RNA polymerase alpha subunit C-terminal domain: antibody Fv design notes

Target, RNA polymerase alpha subunit C-terminal domain-containing protein (bacterial): MNSAKEHILSGSSFKTVISPGIRKALVEFWGSEKIVEQPEILADLGPDSISRINRIGRKSLQQIALALDSFGYIDSSHLWLLKRNNGKN
Starting Fv, heavy chain (HC) then light chain (LC): VH: EVQLVESGGGLVQPGGSLRLSCAASGFTYPIPKTHWVRKAPGKGLEWVARITHHRGKTRYADSVKGRFTISADTSKNTAYLQMNSLRAEDTAVYYCSREDIFQGPALDYWGQGTLVTVSS VL: DIQMTQSPSSLSASVGDRVTITCRASQDIDDALAWYQEKPGKAPKLLIYSADNLESGVPSRFSGSRSGTDFTLTISSLQPEDFATYYCQQEFTSVYTFGQGTKVEIK

Computed backbone of the complex, before any changes:
């Protein structure tokens, strides 16, 4: 069995652990790499704002929440995602 | 070969202190969080504490709040559990554990444990 | 606090039996539940994460499911190495809680 969990790119950070597609969508929406280099921006925007971004569906939002949680920008990915109900259409 | 190795367990009197260490090796990525989980004799697993390495955020079980402090030294890939005001009910095998950054908050990696005995 | 109630506390079974263990959360926790196996003298081992995802290297006879706040671990055909204590654990909040455990013993 391959040890895929052992292989991570050098310099791992929030922006390097989210998928390239998610990173591209976020940067195109925001207009700069700052949104992935300073992930507290995403944490503060909240799931409602992020879910309105084109190409950011439910799975992508869950991956963003997990990465924010893993690096300590939010307390719980599950609880943060619950704040999605207001303002989402 | 990912490894977590606990150390620092031993025999201590009630009211005493111990510091546990959890050394990580074989990981090729930033360690997101370290947890401590304990198993007392004749009892089940009890989550104790965690630290988020990147931002130093901590959380504690109510049973240990104010007595235990979790910390980390990311340059050494090591987390610590400082245990003060120890009580007989803190007697347990203490495991450190870590999440998998790719799978979510479940505890995928575990050490072999270190025994803490609080007894007169 | 979120309480996780396992049932049964223990069971006796034979090799080849289908074994079912239930864990109930005291509130809605979505699919944020993991299952662990513990054997004497060894660290716990993750079996299932996010309610129904099988951890890599875990045999396919293990499966997880969810119905509301009720979660089930199933072993479709019990093997000799499966005699152990099993724990559920909620991962919904940043303060984790385990169920009290279910001991699976040889009949």
């Amino acid at each position: 069995m391959n040890s895929a969990k052992e292989h991570i790119l050098s310099g791992s950070s929030f922006k390097t652990v989210i998928s390239p597609g998610i990173r591209k969508a976020l940067v195109e929406f925001w207009g700069s790499e700052k949104i992935v280099e300073q992930p507290e921006i995403l944490a503060d925007l909240g799931p409602d704002s992020i879910s309105r971004i084109n190409r950011i569906g439910r799975k992508s939002l869950q991956q963003i929440a997990l990465a924010l949680d893993s690096f300590g920008y939010i307390d719980s990915s599950h609880l943060w995602l619950l704040k999605r109900n207001n303002g989402k259409n | 070969e990912v490894q977590l190795v606990e150390s620092g367990g031993g025999l201590v009197q009630p009211g005493g202190s111990l510091r546990l260490s959890c050394a990580a090796s074989g990981f090729t990525y930033p360690i997101p969080k370290t947890h401590w989980v304990r198993k007392a004799p004749g009892k089940g697993l009890e989550w104790v504490a965690r630290i988020t390495h990147h931002r130093g955020k901590t959380r504690y079980a109510d049973s240990v709040k104010g007595r235990f402090t979790i910390s980390a030294d990311t340059s050494k890939n090591t987390a610590y559990l400082q245990m003060n005001s120890l009580r007989a009910e803190d007697t347990a095998v203490y495991y450190c554990s870590r999440e998998d950054i790719f799978q979510g908050p479940a505890l995928d990696y575990w050490g072999q444990g270190t025994l803490v005995t609080v007894s007169s | 606090d979120i309480q996780m109630t396992q049932s049964p506390s223990s069971l006796s079974a034979s090799v080849g039996d289908r074994v079912t263990i239930t864990c109930r959360a005291s509130q809605d926790i979505d699919d944020a539940l993991a299952w662990y196996q513990e054997k004497p003298g060894k660290a716990p081992k993750l079996l299932i994460y996010s309610a129904d995802n099988l951890e890599s290297g875990v045999p396919s006879r293990f499966s997880g499911s969810r119905s509301g706040t009720d979660f089930t671990l199933t072993i479709s055909s019990l093997q000799p190495e499966d005699f152990a204590t099993y724990y559920c654990q909620q991962e919904f909040t940043s303060v984790y809680t385990f169920g009290q455990g279910t001991k699976v013993e040889i009949k």

In bacteria, this domain is known for contacting DNA and transcription activators. Every structure and outcome here is computed, not measured in an experiment, so nothing below shows that a design really binds. Residues are numbered sequentially along each chain, not by an antibody scheme.

The site combines helical residues, among them target Val17, Asp69, Ser70, Phe71, His78, Leu79 and Leu82, with a loop holding Gly72, Tyr73, Asp75 and Ser76. In the starting model, HC Lys33 pairs with target Asp69, while HC Arg50 and Arg59 pair with Asp75. HC Ile101 packs against Val17, Ser70 and Phe71. HC Asp100, HC Asp108 and LC Glu55 all form salt bridges with Lys5, and LC Phe92 covers His78, Leu79 and Leu82.

Each round is compared with the parent sequence, meaning the best design so far. Substitutions are carried forward only when the prediction improves.

Round 1. The substitutions are HC F102W and LC T93R, and predicted binding is reduced. In the parent sequence, HC Phe102 (CDR-H3) packs on target Ile8, and LC Thr93 (CDR-L3) only grazes Ser76 and Leu79. The model cannot place the changed complex reliably, so no new contacts can be read. Two larger side chains may be hard to fit here, but the pair cannot be separated.

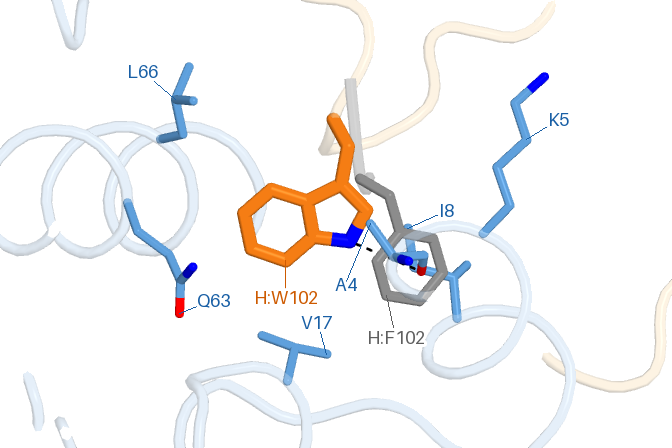
HC F102W near target residues Ala4, Lys5, Ile8, Val17, Gln63 and Leu66, with the old side chain gray, the new one orange and the target blue. These views use one predicted model apiece and draw its polar contacts as dashes; some don't hold up in repeat predictions, and the text doesn't count them.

Round 2. LC A32R is tested alone, and it is inferior by the score. LC Ala32 (CDR-L1) is a small side chain resting against target His78. Arginine is much longer and charged, which probably suits this close contact poorly. The model offers no dependable pose to show where it goes.

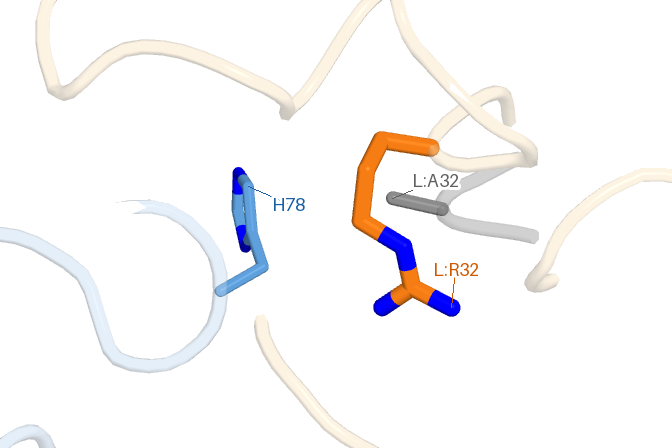
LC A32R beside target His78.

Round 3. With HC R59E and HC G104Q together, computed binding goes down. HC Arg59 (CDR-H2) forms a salt bridge with target Asp75, whereas HC Gly104 (CDR-H3) merely brushes Leu66. Glutamate would set a negative charge near the negative Asp75, a likely source of repulsion. The complex is not placed with confidence, and the part played by Gln104 stays unknown.

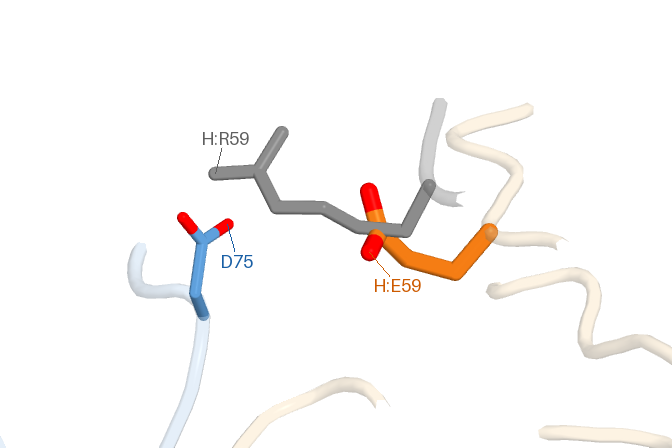
HC R59E beside target Asp75.

Round 4. HC P30Q, HC Q103L and LC A32H go in together; the predicted effect is negative. The parent sequence has HC Pro30 (CDR-H1) against target Ser12, HC Gln103 (CDR-H3) lightly touching Lys5 and Leu66, and LC Ala32 against His78. No trustworthy pose emerges, so the contacts cannot say which of the three matters.

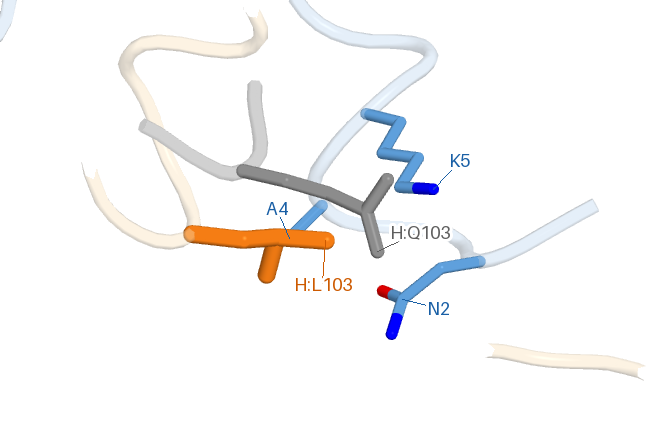
HC Q103L near target residues Asn2, Ala4 and Lys5.

Round 5. LC S56D leaves predicted binding essentially unchanged, and the parent sequence is kept. This CDR-L2 position has no steady contact with the target as serine, and none as aspartate. The added charge appears to lie too far from the interface to count.

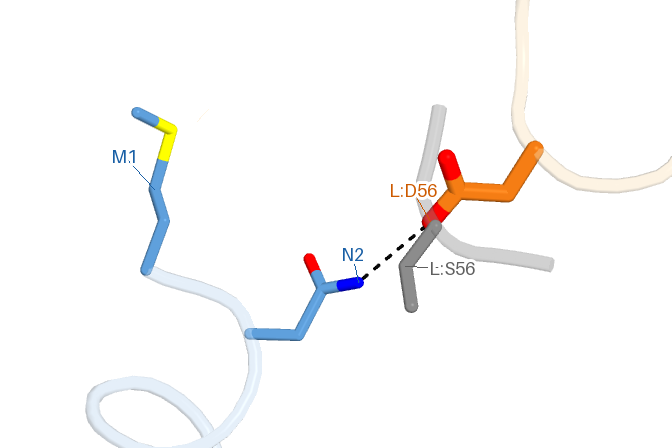
LC S56D, with the nearest target residues Met1 and Asn2.

Round 6. HC F102P, LC E55L and LC T93S are combined, and the result is inferior to the parent sequence by the score. HC Phe102 loses its aromatic ring, which had packed on target Ile8. LC Glu55 (CDR-L2) had paired with Lys5, and uncharged leucine cannot replace that salt bridge. Either loss might contribute, but the model gives no firm pose and the round does not divide the blame.

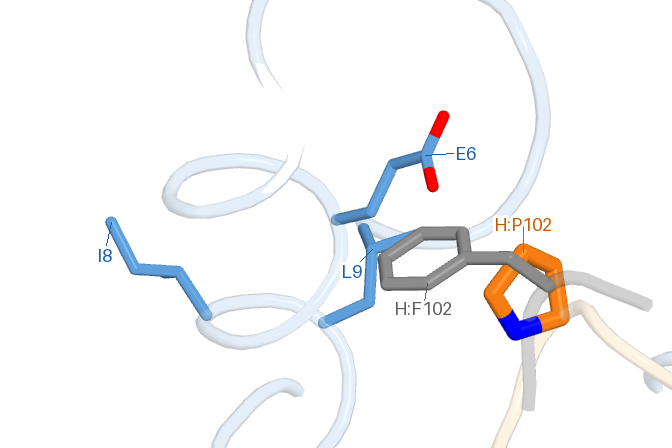
HC F102P near target residues Glu6, Ile8 and Leu9.

Round 7. LC T93Y is a single substitution, and predicted binding is reduced. Threonine makes only light contact with target Ser76 and Leu79. Tyrosine is far bulkier and may crowd this spot, although without a confident pose that remains a guess.

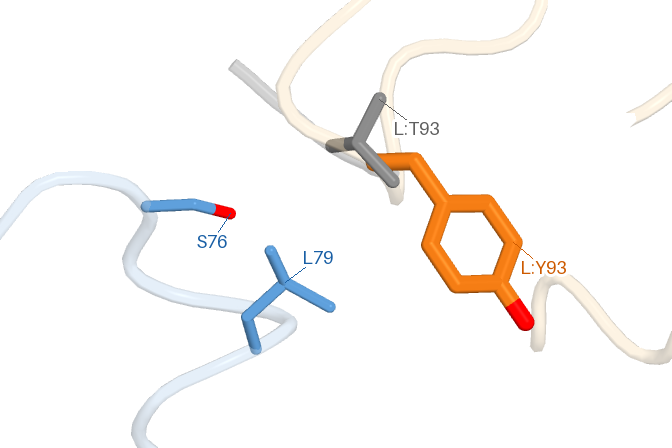
LC T93Y beside target residues Ser76 and Leu79.

Round 8. HC D108I comes out about level with the parent sequence, so Asp108 stays. Isoleucine has no steady target contact, and the salt bridge from HC Asp108 (CDR-H3) to target Lys5 disappears. The Lys5 salt bridge of HC Asp100 goes too, as does HC Phe102's packing on Ile8, while HC Pro30 gains packing on Val17. These Lys5 contacts therefore seem to carry little weight in the prediction.

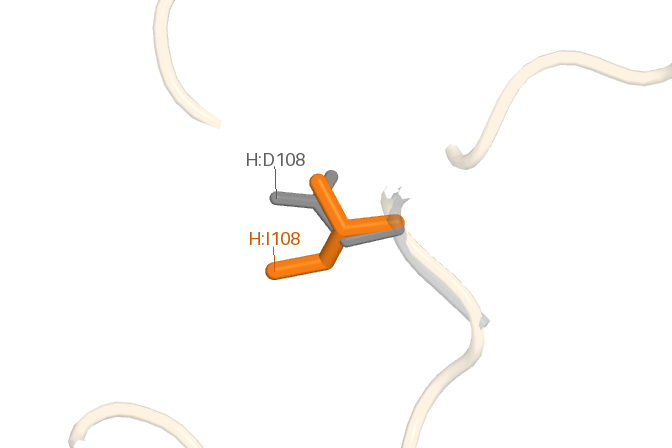
HC D108I with the old binder laid onto the new pose, where no target residue lies close enough to be drawn.

Round 9. HC R55G, LC E55S and LC S94T together have a negative predicted effect. HC Arg55 (CDR-H2) hydrogen-bonds to the backbone of target Gly72 and packs on Gly72 and Tyr73; glycine has no side chain to do either. LC Glu55 had paired with Lys5, and LC Ser94 (CDR-L3) had bonded to Asp75. The loss of the arginine side chain is a plausible cause, but it is not isolated, and the new pose is uncertain.

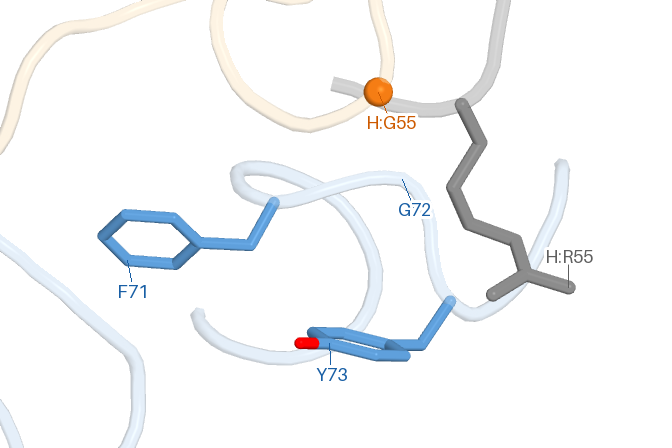
HC R55G near target residues Phe71, Gly72 and Tyr73.

Round 10. HC Y29W and LC F92R are made together, and computed binding goes down. HC Tyr29 (CDR-H1) packs on target Ile8. LC Phe92 (CDR-L3) packs on His78, Leu79 and Leu82, and its backbone hydrogen-bonds to Ser76. Charged arginine is probably a poor replacement for phenylalanine against the two leucines, though no reliable pose confirms this and Trp29 may also contribute.

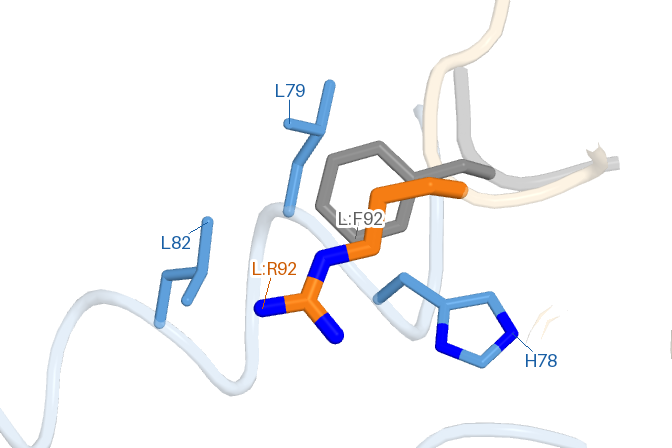
LC F92R near target residues His78, Leu79 and Leu82.

Round 11. HC H54E, on its own, is far superior to the parent sequence by the score and is carried forward. HC His54 (CDR-H2) packs on target Phe71 and Tyr73 and hydrogen-bonds to Tyr73. Glu54 makes only light contact around Ile8, Leu9, Ser13, Phe71 and Tyr73, but the whole pose shifts. HC Pro30 moves from Ser12 to Ser13, HC Pro32 (CDR-H1) now also meets Phe71, and HC Phe102 packs on Val17. The contacts do not fully explain so large a predicted gain.

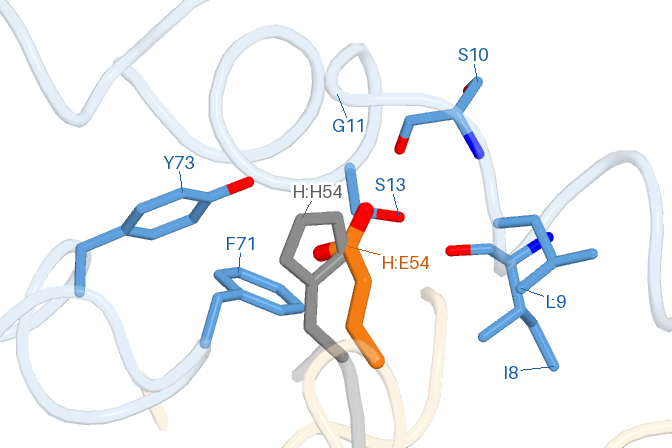
HC H54E with the old binder laid onto the new pose, near target residues Ile8, Leu9, Ser10, Gly11, Ser13, Phe71 and Tyr73.

Round 12. HC P105M and LC T93H are added to the new parent sequence, and predicted binding is strongly reduced. HC Pro105 (CDR-H3) only skims target Leu66 and His78, and LC Thr93 touches Ser76 and Leu79 just as lightly. Both replacements are larger, so crowding is possible. The pose is unreliable, and the two effects cannot be told apart.

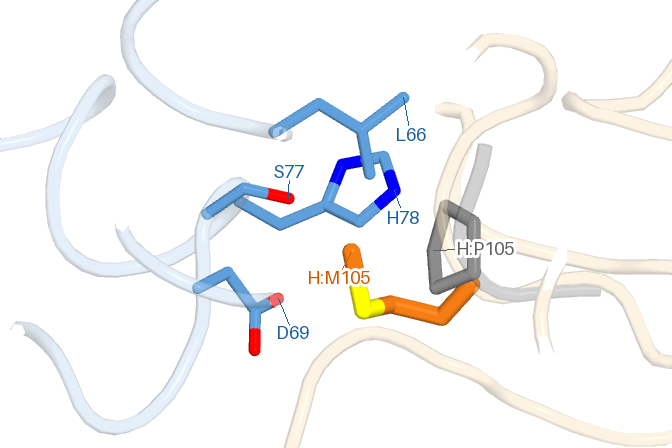
HC P105M laid onto the earlier design's pose, near target residues Leu66, Asp69, Ser77 and His78.

Round 13. HC P32N is tested alone and has a large negative predicted effect. Asparagine still packs on target Ser70 and Phe71, as proline does, and even adds a hydrogen bond to Ser70. HC Pro30 slips back from Ser13 to Ser12. The listed contacts do not account for the size of the drop, and they show that an extra hydrogen bond need not help.

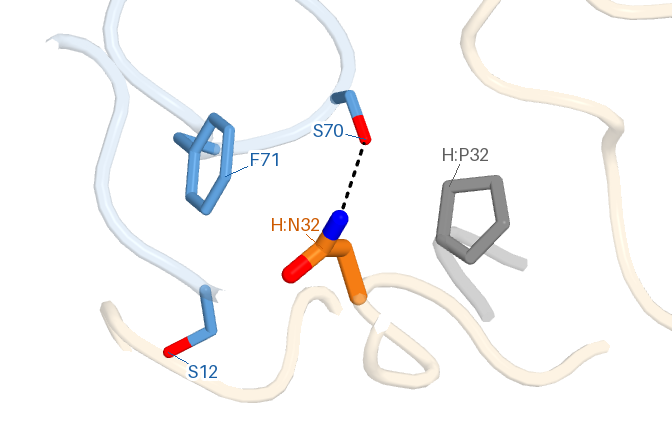
HC P32N near target residues Ser12, Ser70 and Phe71.

Round 14. HC T52V, HC F102Y and LC N53T go in together; predicted binding is improved, and all three are carried forward. HC Val52 (CDR-H2) packs on target Phe71 as well as Gly72, where threonine packed on Gly72 alone, and its nonpolar side chain plausibly suits the aromatic ring. HC Tyr102 keeps the packing on Val17. LC position 53 (CDR-L2) has no steady contact before or after. The salt bridge from HC Arg50 to Asp75 is lost, yet the overall prediction still rises. No single substitution can claim the gain.

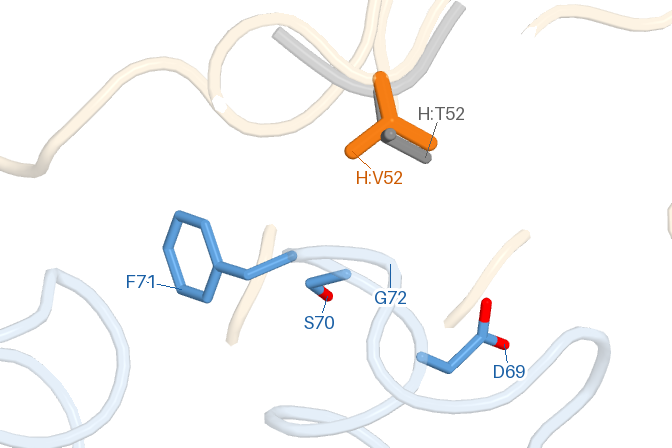
HC T52V near target residues Asp69, Ser70, Phe71 and Gly72.

Round 15. HC D108F and LC E91D are combined, and computed binding goes up again; both join the parent sequence. HC position 108 has no steady target contact with either residue. LC Glu91 (CDR-L3) barely meets target His78, whereas the shorter Asp91 hydrogen-bonds to it. The HC Arg50 salt bridge with Asp75 also returns. The contacts point towards LC Asp91, but the pair is not tested separately.

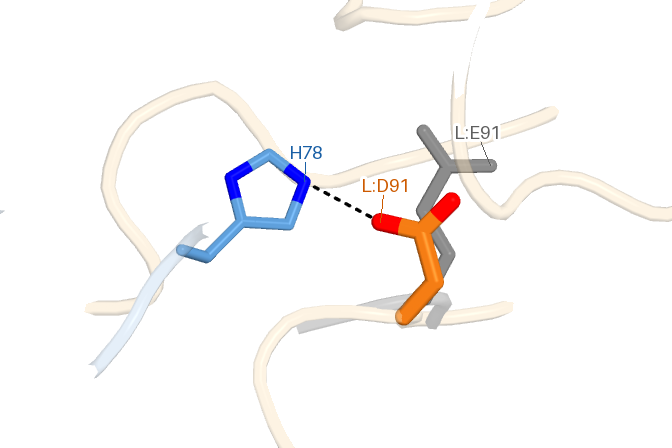
LC E91D beside target His78.

Round 16. HC E54I, HC R55K and LC A32N together are far inferior by the score. HC Glu54 now hydrogen-bonds to target Ser13; isoleucine gives that up and packs on Leu9, Ser10 and Phe71 instead. HC Lys55 keeps Gly72 and Tyr73 but loses Phe71. LC Asn32 gains a hydrogen bond to His78, and HC Arg50 loses Asp75. Losing the polar contact at HC 54 may matter, but three changes at once leave the cause open.

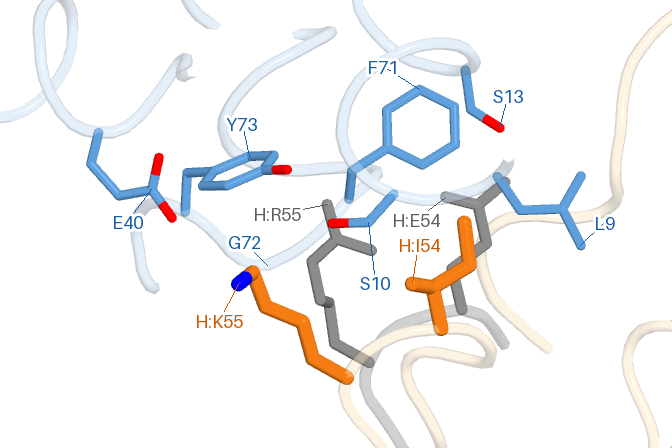
HC R55K and HC E54I near target residues Leu9, Ser10, Ser13, Glu40, Phe71, Gly72 and Tyr73.

Round 17. HC K57D and HC I101W are paired, and predicted binding is reduced. HC Lys57 (CDR-H2) hydrogen-bonds to the backbone of target Gly72, while Asp57 scarcely reaches that residue. HC Trp101 (CDR-H3) still packs on Val17 and Phe71 but no longer on Ser70. New hydrogen bonds from HC Lys33 to the Asp69 backbone and from HC Glu54 to Tyr73 do not rescue the prediction. The shorter, oppositely charged Asp57 may be a poor substitute, though Trp101 could be equally responsible.

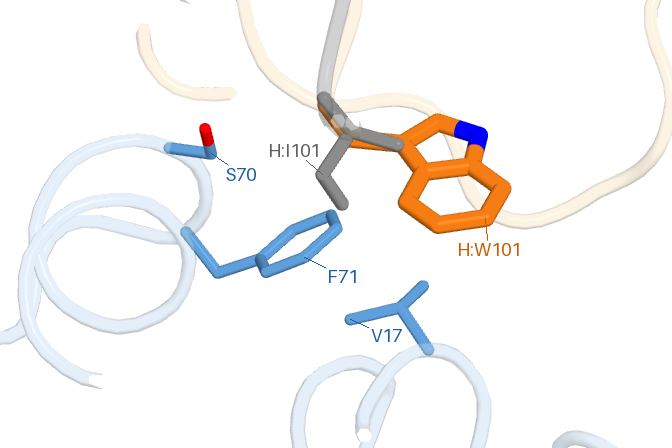
HC I101W with the old binder laid onto the new pose, near target residues Val17, Ser70 and Phe71.

The best design overall is the parent sequence from round 15. It carries HC T52V, H54E, F102Y and D108F with LC N53T and E91D, and its predicted binding is far better than that of the starting Fv.

Final Fv, HC then LC: VH: EVQLVESGGGLVQPGGSLRLSCAASGFTYPIPKTHWVRKAPGKGLEWVARIVHERGKTRYADSVKGRFTISADTSKNTAYLQMNSLRAEDTAVYYCSREDIYQGPALFYWGQGTLVTVSS VL: DIQMTQSPSSLSASVGDRVTITCRASQDIDDALAWYQEKPGKAPKLLIYSADTLESGVPSRFSGSRSGTDFTLTISSLQPEDFATYYCQQDFTSVYTFGQGTKVEIK

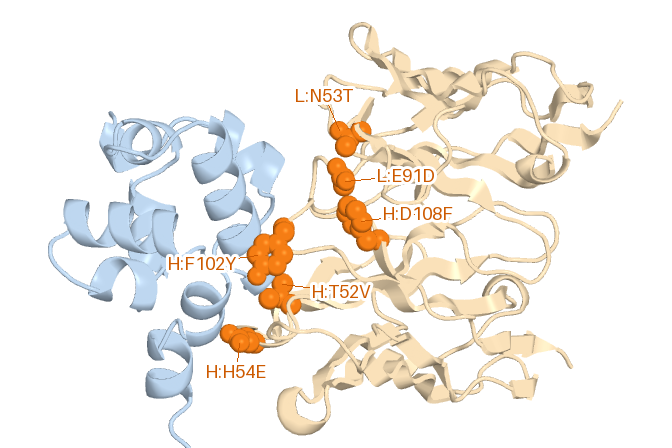
The whole final complex, with the target pale blue, the binder pale orange and the side chains that differ from the start shown as orange spheres.

What this target wants from a binder

The predictions favor an HC-led interface centered on target Phe71 and the loop after it. The clearest lessons come from single substitutions: glutamate is strongly preferred to histidine at HC 54, and proline to asparagine at HC 32. Around them, the final model uses nonpolar side chains at HC 52 and 101 against Phe71. It places positive ones at HC 33, 50 and 59 to meet Asp69 and Asp75, with HC Arg55 and Lys57 along Gly72. Reversing the charge at HC 59 or 57 goes with weaker predictions, but only alongside other changes. At HC 102, tyrosine belongs to an improved combination, while tryptophan and proline appear only in weaker ones.

On the LC, the predictions favor a small residue at 32, where arginine alone does worse, and threonine at 93, where tyrosine alone does worse. Phenylalanine at 92 covers His78, Leu79 and Leu82, and aspartate at 91 is a promising partner for His78, though not tested alone. LC 56 and HC 108 look tolerant, and the salt bridges to Lys5 seem dispensable, since the final model lists none. What to avoid is bulk at the tight LC positions, negative charge facing Asp75, and the assumption that one more hydrogen bond must improve the design.